The target is holo-ACP synthase from Bradyrhizobium.

Target sequence: MKRRGIRYLERLFTANEIDAGTNRRDAAGFFARRFAAKEACAKALGTGITGRVGWHDIDISTDGLGAPKIALSGGALRRARRLAPKDSKISAHVSFTTARGICLAIVVVEATAVSIERIS

Starting binder: MKEKFRIPGFAIFYLPESKDLSEEERLKNIPELAAELLSKFFPPEVVEKFKEEVEKNNKKSFSFDYENESFSFELKDGEVTLFFKEKEQ

Backbone model:
Amino acid sequence: MKRRGIRYLERLFTANEIDAGTNRRDAAGFFARRFAAKEACAKALGTGITGRVGWHDIDISTDGLGAPKIALSGGALRRARRLAPKDSKISAHVSFTTARGICLAIVVVEATAVSIERIS
Amino acid sequence: MKEKFRIPGFAIFYLPESKDLSEEERLKNIPELAAELLSKFFPPEVVEKFKEEVEKNNKKSFSFDYENESFSFELKDGEVTLFFKEKEQ
Repeated sequence: MKRRGIRYLERLFTANEIDAGTNRRDAAGFFARRFAAKEACAKALGTGITGRVGWHDIDISTDGLGAPKIALSGGALRRARRLAPKDSKISAHVSFTTARGICLAIVVVEATAVSIERIS
Repeated sequence: MKEKFRIPGFAIFYLPESKDLSEEERLKNIPELAAELLSKFFPPEVVEKFKEEVEKNNKKSFSFDYENESFSFELKDGEVTLFFKEKEQ
């Protein structure tokens, strides 16, 4: 079950995510939370995980304080920009929680208008 | 206002240890977890309204509006779904 399991992870998760999670005592929970977060992101984008928004377009990491972070690239970022007003800075935020084996995640995709006073 | 445009999405994943939980046990825990997550991104008024609707509807399925937004919660076939959409005027 050794090599088949790692190929499955590689289909869903980035190398950074796999490196961060593989040797953890709670590896199952680690990946479950990130799976839920990627699904939440896909729901925010309105597409699901499709040919245009792939699993690897969404990267879940932690900062130096352990807070979860989410980064969009490729098709996910392009979709976010299509939804947002033109000339917006795109950011995304993630939170998740687990109890009794139930993982919930929320992702918020934000577009902040570029200041007209700075740009015009 | 600091945020000009935002789109949330929710998702849930069940780990193997949750497969022994009954639908009623899931119903007891999921709304509390959802309220916790909502509080990180939405005003207390939204979170309070969510909690009120959970109690009023016996934790089954409901929706409510807050300003220009619509929120819904649904339990179906042992699976819980949370929805959010921007309401059109």

All structures and binding outcomes here are computed predictions, not measurements.

The first trial is G9A. Gly9, in the binder's first strand, makes only a backbone hydrogen bond to target Val107. Swap in alanine and the design is predicted to bind more strongly. Ala9 keeps that bond and packs against target Lys43 and Ala44, so its methyl group probably fills a small gap beside their helix. This design becomes the baseline.

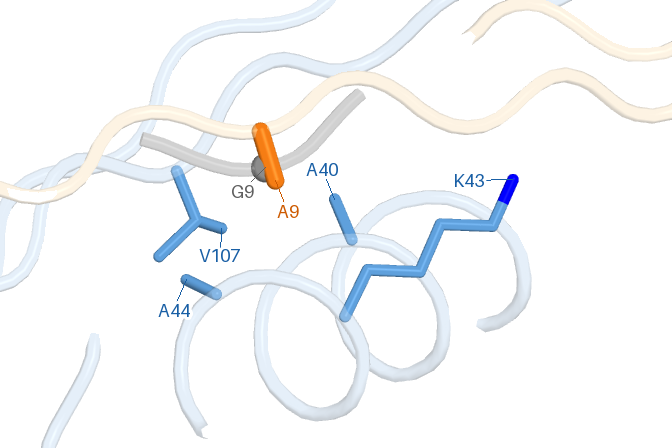
G9A near target Lys43, Ala44 and Val107, with the old side chain gray, the new one orange and target residues blue. The close-ups each come from a single predicted structure, whose polar contacts are dashed; the discussion ignores those that don't recur across predictions.

Next along the strand, F10S replaces a ring lying on target Leu104 and Ile106. With serine here, predicted affinity falls. Ser10 touches target Ala40 and Lys43 instead, and binder Ala9 loses its new packing. Uncovering the hydrophobic pair is a likely cost, and the baseline stands.

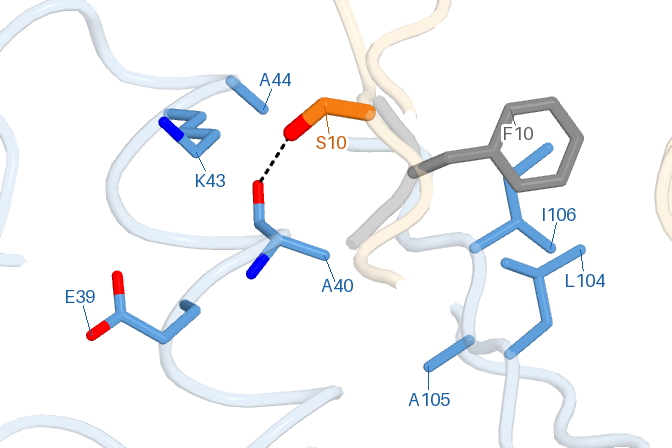
F10S with target Ala40, Lys43, Leu104 and Ile106.

R6Y, S18H and L33K come together. Binder Arg6 forms a salt bridge with target Glu110, Ser18 touches target Gly101, and Leu33 covers target Thr97, Ala99, Ile102 and Leu104. The computed verdict is neutral, so none is retained. Tyr6 and His18 preserve the packing, though the salt bridge goes, and Lys33 leaves Ile102 and Leu104. New contacts from binder Glu25 and Arg26 to the target's Arg100–Ile102 loop may compensate.

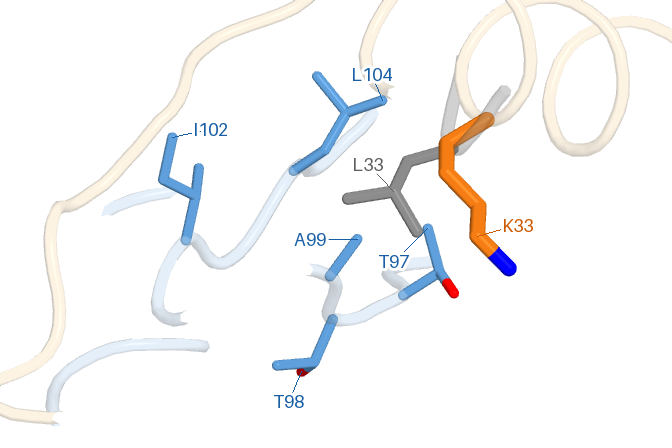
L33K with target Thr97, Ala99, Ile102 and Leu104.

The following trial combines E17V, L21D and E79S. Binder Glu17 grazes target Arg100 and Gly101, Leu21 rests on target Arg100 and Ile102, and Glu79 pairs with target Lys43. Were the binder to take on all three, a large loss of binding would be expected. Val17 takes over binder Leu15's backbone bond to Gly101, Asp21 hardly reaches the target, and Ser79 has no lasting contact. Losing both hydrophobic cover and a salt bridge may explain the drop.

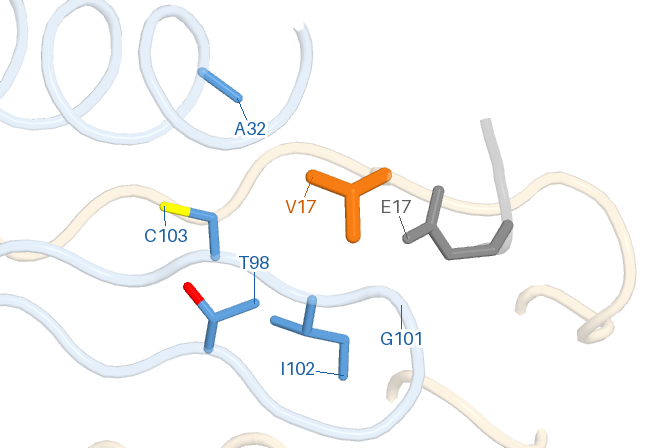
E17V near target Gly101 and Ile102, with the old binder laid onto the new pose.

F5L, E17Q and L37M alter binder Phe5, which sits against target Leu83, Ala84, Pro85 and Ala111; the lightly engaged Glu17; and Leu37, which spans target Ser95–Thr97 and Leu104–Ile106. This variant is dropped, as it is predicted to bind far worse. Met37 keeps the same partners and Gln17 remains marginal, but Leu5 misses Pro85. The lost ring is a suspect, though its effect is not isolated.

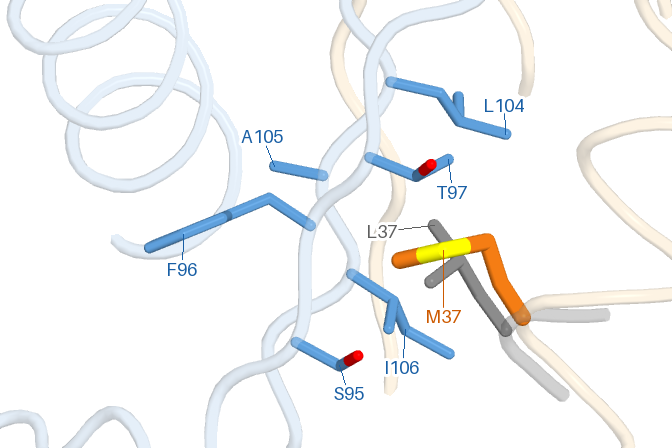
L37M with target Ser95–Thr97 and Leu104–Ile106.

P8A changes a binder proline that only brushes target Val107 and Val108. Swap in alanine and modelled binding stays about level with the baseline. Ala8 settles against Val108, apparently adding little, and is not adopted.

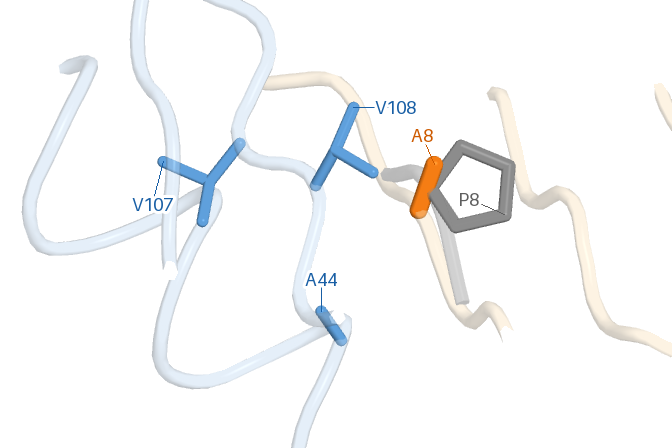
P8A beside target Val107 and Val108.

A34T lies in the binder's second helix, where Ala34 skims target Leu104. When threonine goes in, predicted affinity holds. Thr34 is no more engaged than alanine was, and the baseline is unchanged.

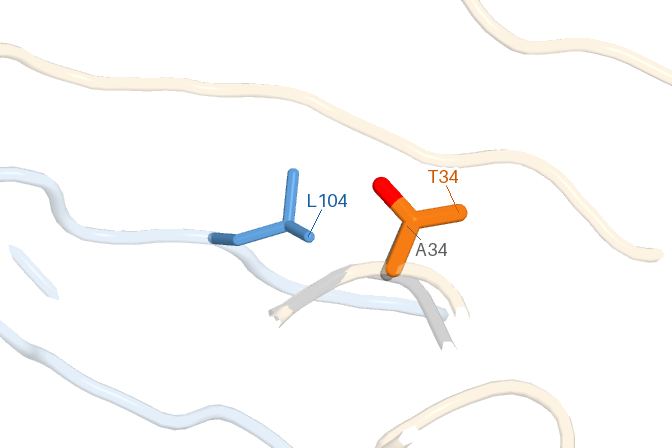
A34T near target Leu104.

E3R, F10S and N29T are tried as a set. Binder Glu3 makes a backbone hydrogen bond to target Ala113, Phe10 covers target Leu104 and Ile106, and Asn29 lies at the fringe of target Arg100 and Ile102. The computed verdict is a gain, and all three enter the baseline. Arg3 only grazes target Ala111, the Ser10 backbone bonds to target Lys43, and Thr29 packs on Ile102. Binder Phe5 also reaches target Glu110, and binder Leu33 reaches target Thr98. Since F10S alone was unfavorable, the benefit presumably depends on one or both of its companions.

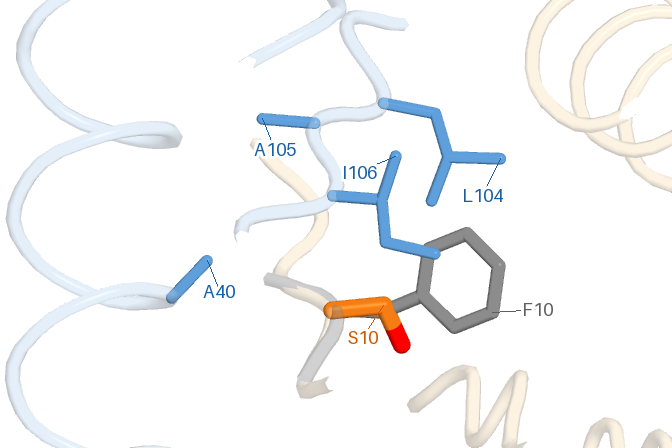
F10S with target Ala40 and Leu104–Ile106.

I7L, A11V and I12L all fall on the binder's first strand. Ile7 touches target Ala44, Ala11 faces target Ala36, Glu39 and Ala40, and Ile12 lies on target Ile102 and Leu104. Were these mutations accepted, the predicted result would be a severe loss of binding. The old partners all remain, and Leu7 adds target Leu83, so the contacts do not explain it. Valine may crowd the target helix, and leucine generally suits strands less well than isoleucine.

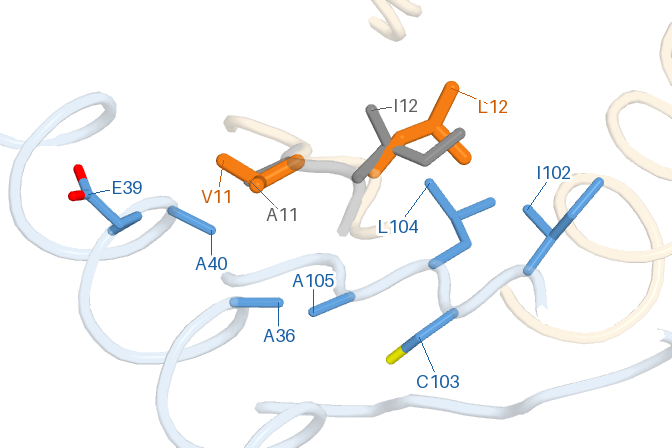
A11V and I12L with target Ala36, Glu39, Ala40, Ile102 and Leu104.

A34T returns on the updated baseline, with binder Ala34 still at the edge of target Leu104. This time the variant is predicted to bind worse and is set aside. Thr34 skims Leu104 and target Ile106, while the binder's recently gained contacts with target Glu110 and Thr98 vanish. A mutation's effect evidently can depend on its background.

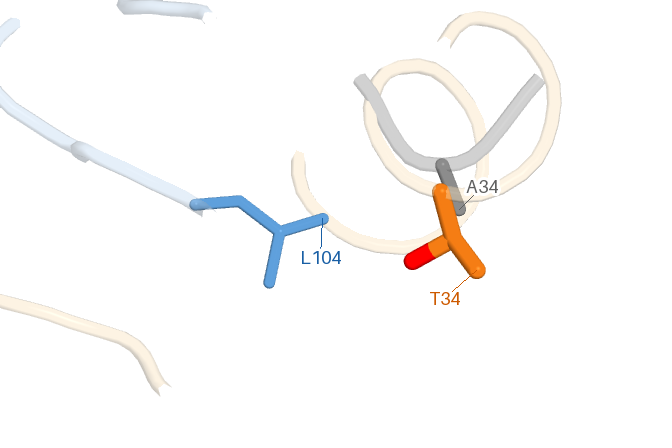
A34T beside target Leu104.

In F5L, P8E and F84L, the binder's Phe5 is the ring beside target Leu83–Pro85, Pro8 is peripheral, and Phe84, in its fourth strand, covers target Ile106 and Val108. Swap in the trio and the design ends up a far weaker binder in the prediction. Glu8 meets Val108, but Leu5 retains only target Leu83 and Ala111, and Leu84 makes no stable contact. Leucine seems too short to replace these rings.

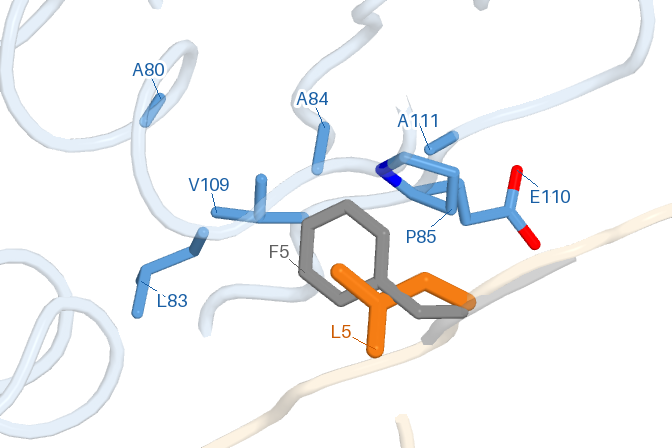
F5L with target Leu83, Ala84, Pro85, Glu110 and Ala111.

I12L, Y14P and E25D involve binder Ile12 and Tyr14, which both touch target Ile102, and Glu25, which just reaches target Arg100. When all three go in, predicted affinity falls steeply. Asp25 gains a salt bridge to Arg100, but neither Leu12 nor Pro14 packs on Ile102. Proline also lacks a backbone hydrogen-bond donor and may distort the strand's end.

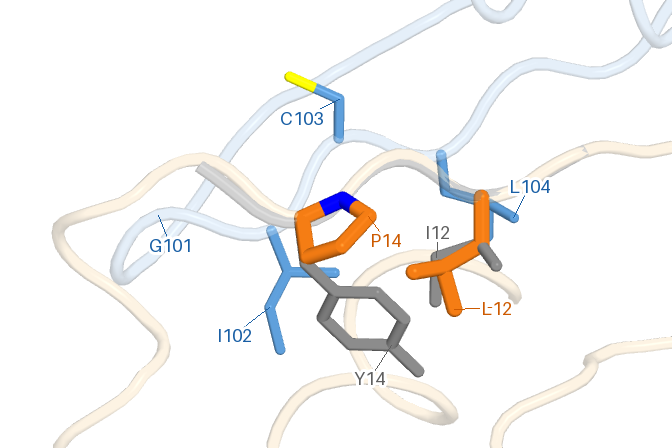
I12L and Y14P with target Gly101–Leu104.

S18N changes a serine in the binder's first helix that rests on target Gly101. The computed verdict is a loss. Asn18 adds a hydrogen bond to the backbone of target Arg100, yet binder Leu33 slips off target Thr98 and Ala99. The new bond may not repay the disturbed packing.

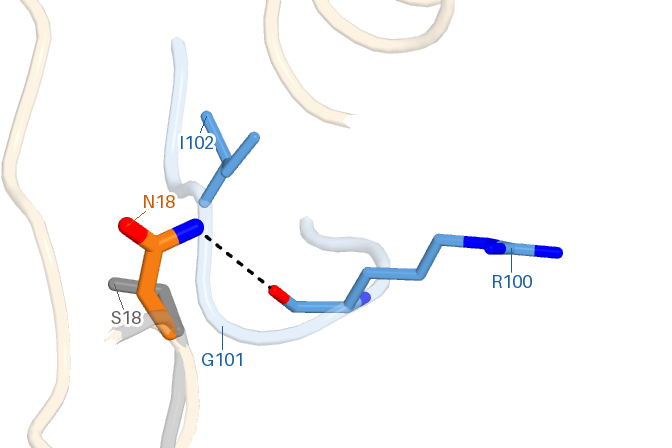
S18N beside target Arg100, Gly101 and Ile102.

L82F enlarges a fourth-strand binder residue that contacts target Ile106. Were the binder to take it on, weaker binding would be expected. Phe82 finds no additional partner, and binder Ile12 loses target Leu104, suggesting that the extra bulk displaces neighbors.

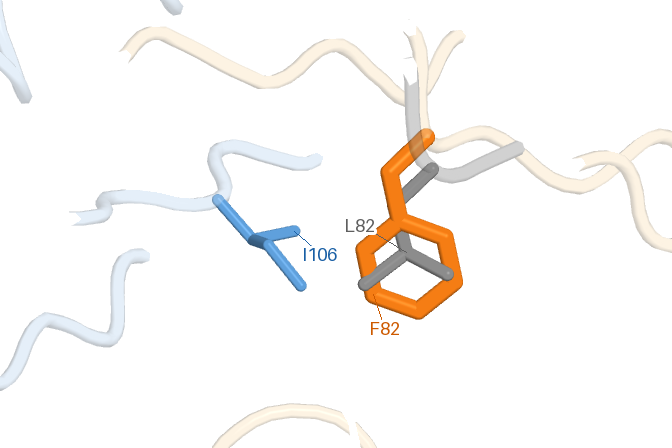
L82F with target Ile106.

R3W, Y14S and F84L replace binder Arg3, loosely beside target Ala111; Tyr14, on target Ile102; and Phe84, on target Ile106 and Val108. This variant is predicted to bind far worse and is discarded. Trp3 remains marginal, Ser14 leaves Ile102, and Leu84 again loses touch with the target. Removing two packed rings is the likeliest cause.

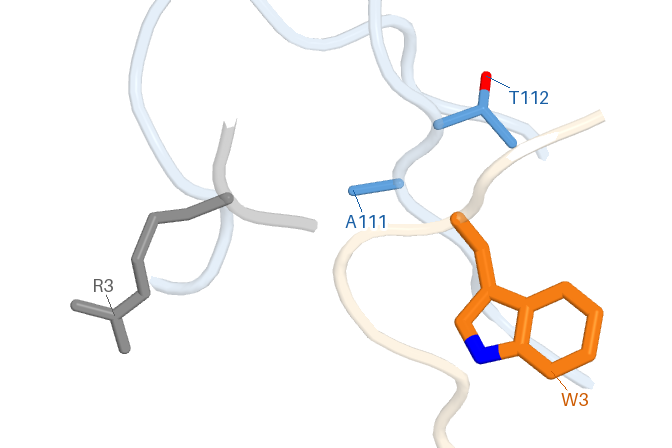
R3W near target Ala111 and Thr112, with the old binder laid onto the new pose.

T29S removes a methyl group from binder Thr29, which leans on target Ile102. Swap in serine and the binder is predicted to be weaker. Ser29 scarcely reaches Ile102, much like the original asparagine, suggesting that threonine's methyl supplies useful packing.

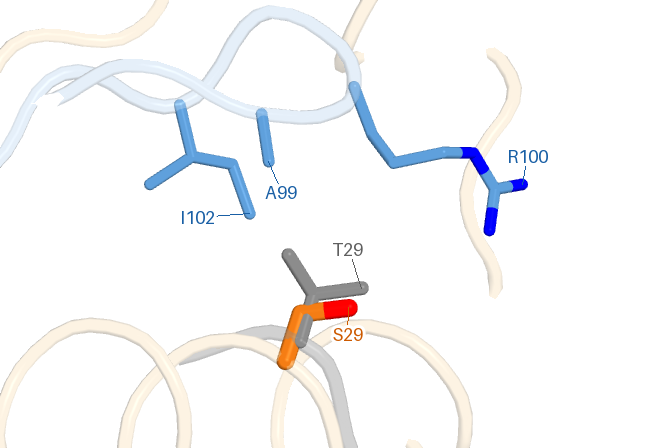
T29S with target Ala99, Arg100 and Ile102.

A9F revisits binder Ala9, tucked against target Lys43 and Ala44. When phenylalanine goes in, predicted affinity falls. Phe9 keeps the same partners and the backbone bond to target Val107, but gains nothing. With alanine favored over both glycine and phenylalanine, the space appears to suit a small side chain.

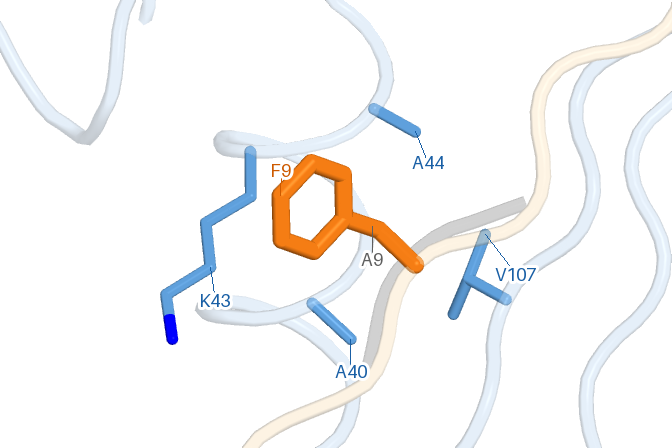
A9F with target Ala40, Lys43, Ala44 and Val107.

The best design overall carries E3R, G9A, F10S and N29T. It is predicted to bind far better than the starting binder, and its modelled interface is of high confidence.

Final binder: MKRKFRIPASAIFYLPESKDLSEEERLKTIPELAAELLSKFFPPEVVEKFKEEVEKNNKKSFSFDYENESFSFELKDGEVTLFFKEKEQ

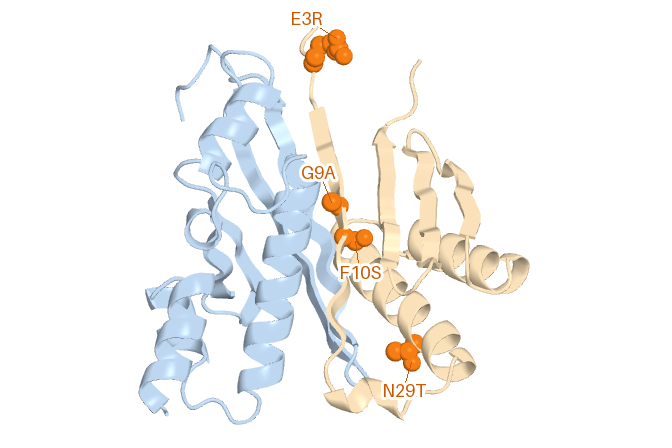
The whole final complex, with the target pale blue, the binder pale orange and side chains that differ from the start as orange spheres.

For this target, the predictions favor a binder that extends its sheet. Binder residues 5, 7, 9, 11, 13 and 15 make backbone hydrogen bonds to target Ala111, Val109, Val107, Ala105, Cys103 and Gly101, respectively. Facing the target's helices, alanine is preferred at binder position 9, and the best design keeps Ala11 and Ile7, with Phe5 and Phe13 at either end.

The target's hydrophobic row of Ile102, Leu104, Ile106 and Val108 appears to want close cover. Binder Ile12, Tyr14, Leu21 and Thr29 gather around Ile102, while Leu33, Leu37, Phe41, Leu82 and Phe84 cover the rest. Serine at binder position 10 is favored only in combination with other mutations.

The predictions argue against extra bulk at binder positions 9 and 82, trimming Thr29, and trading packing for an isolated polar bond. They also caution against replacing the rings at 5, 14 and 84, although that evidence comes only from combined mutations.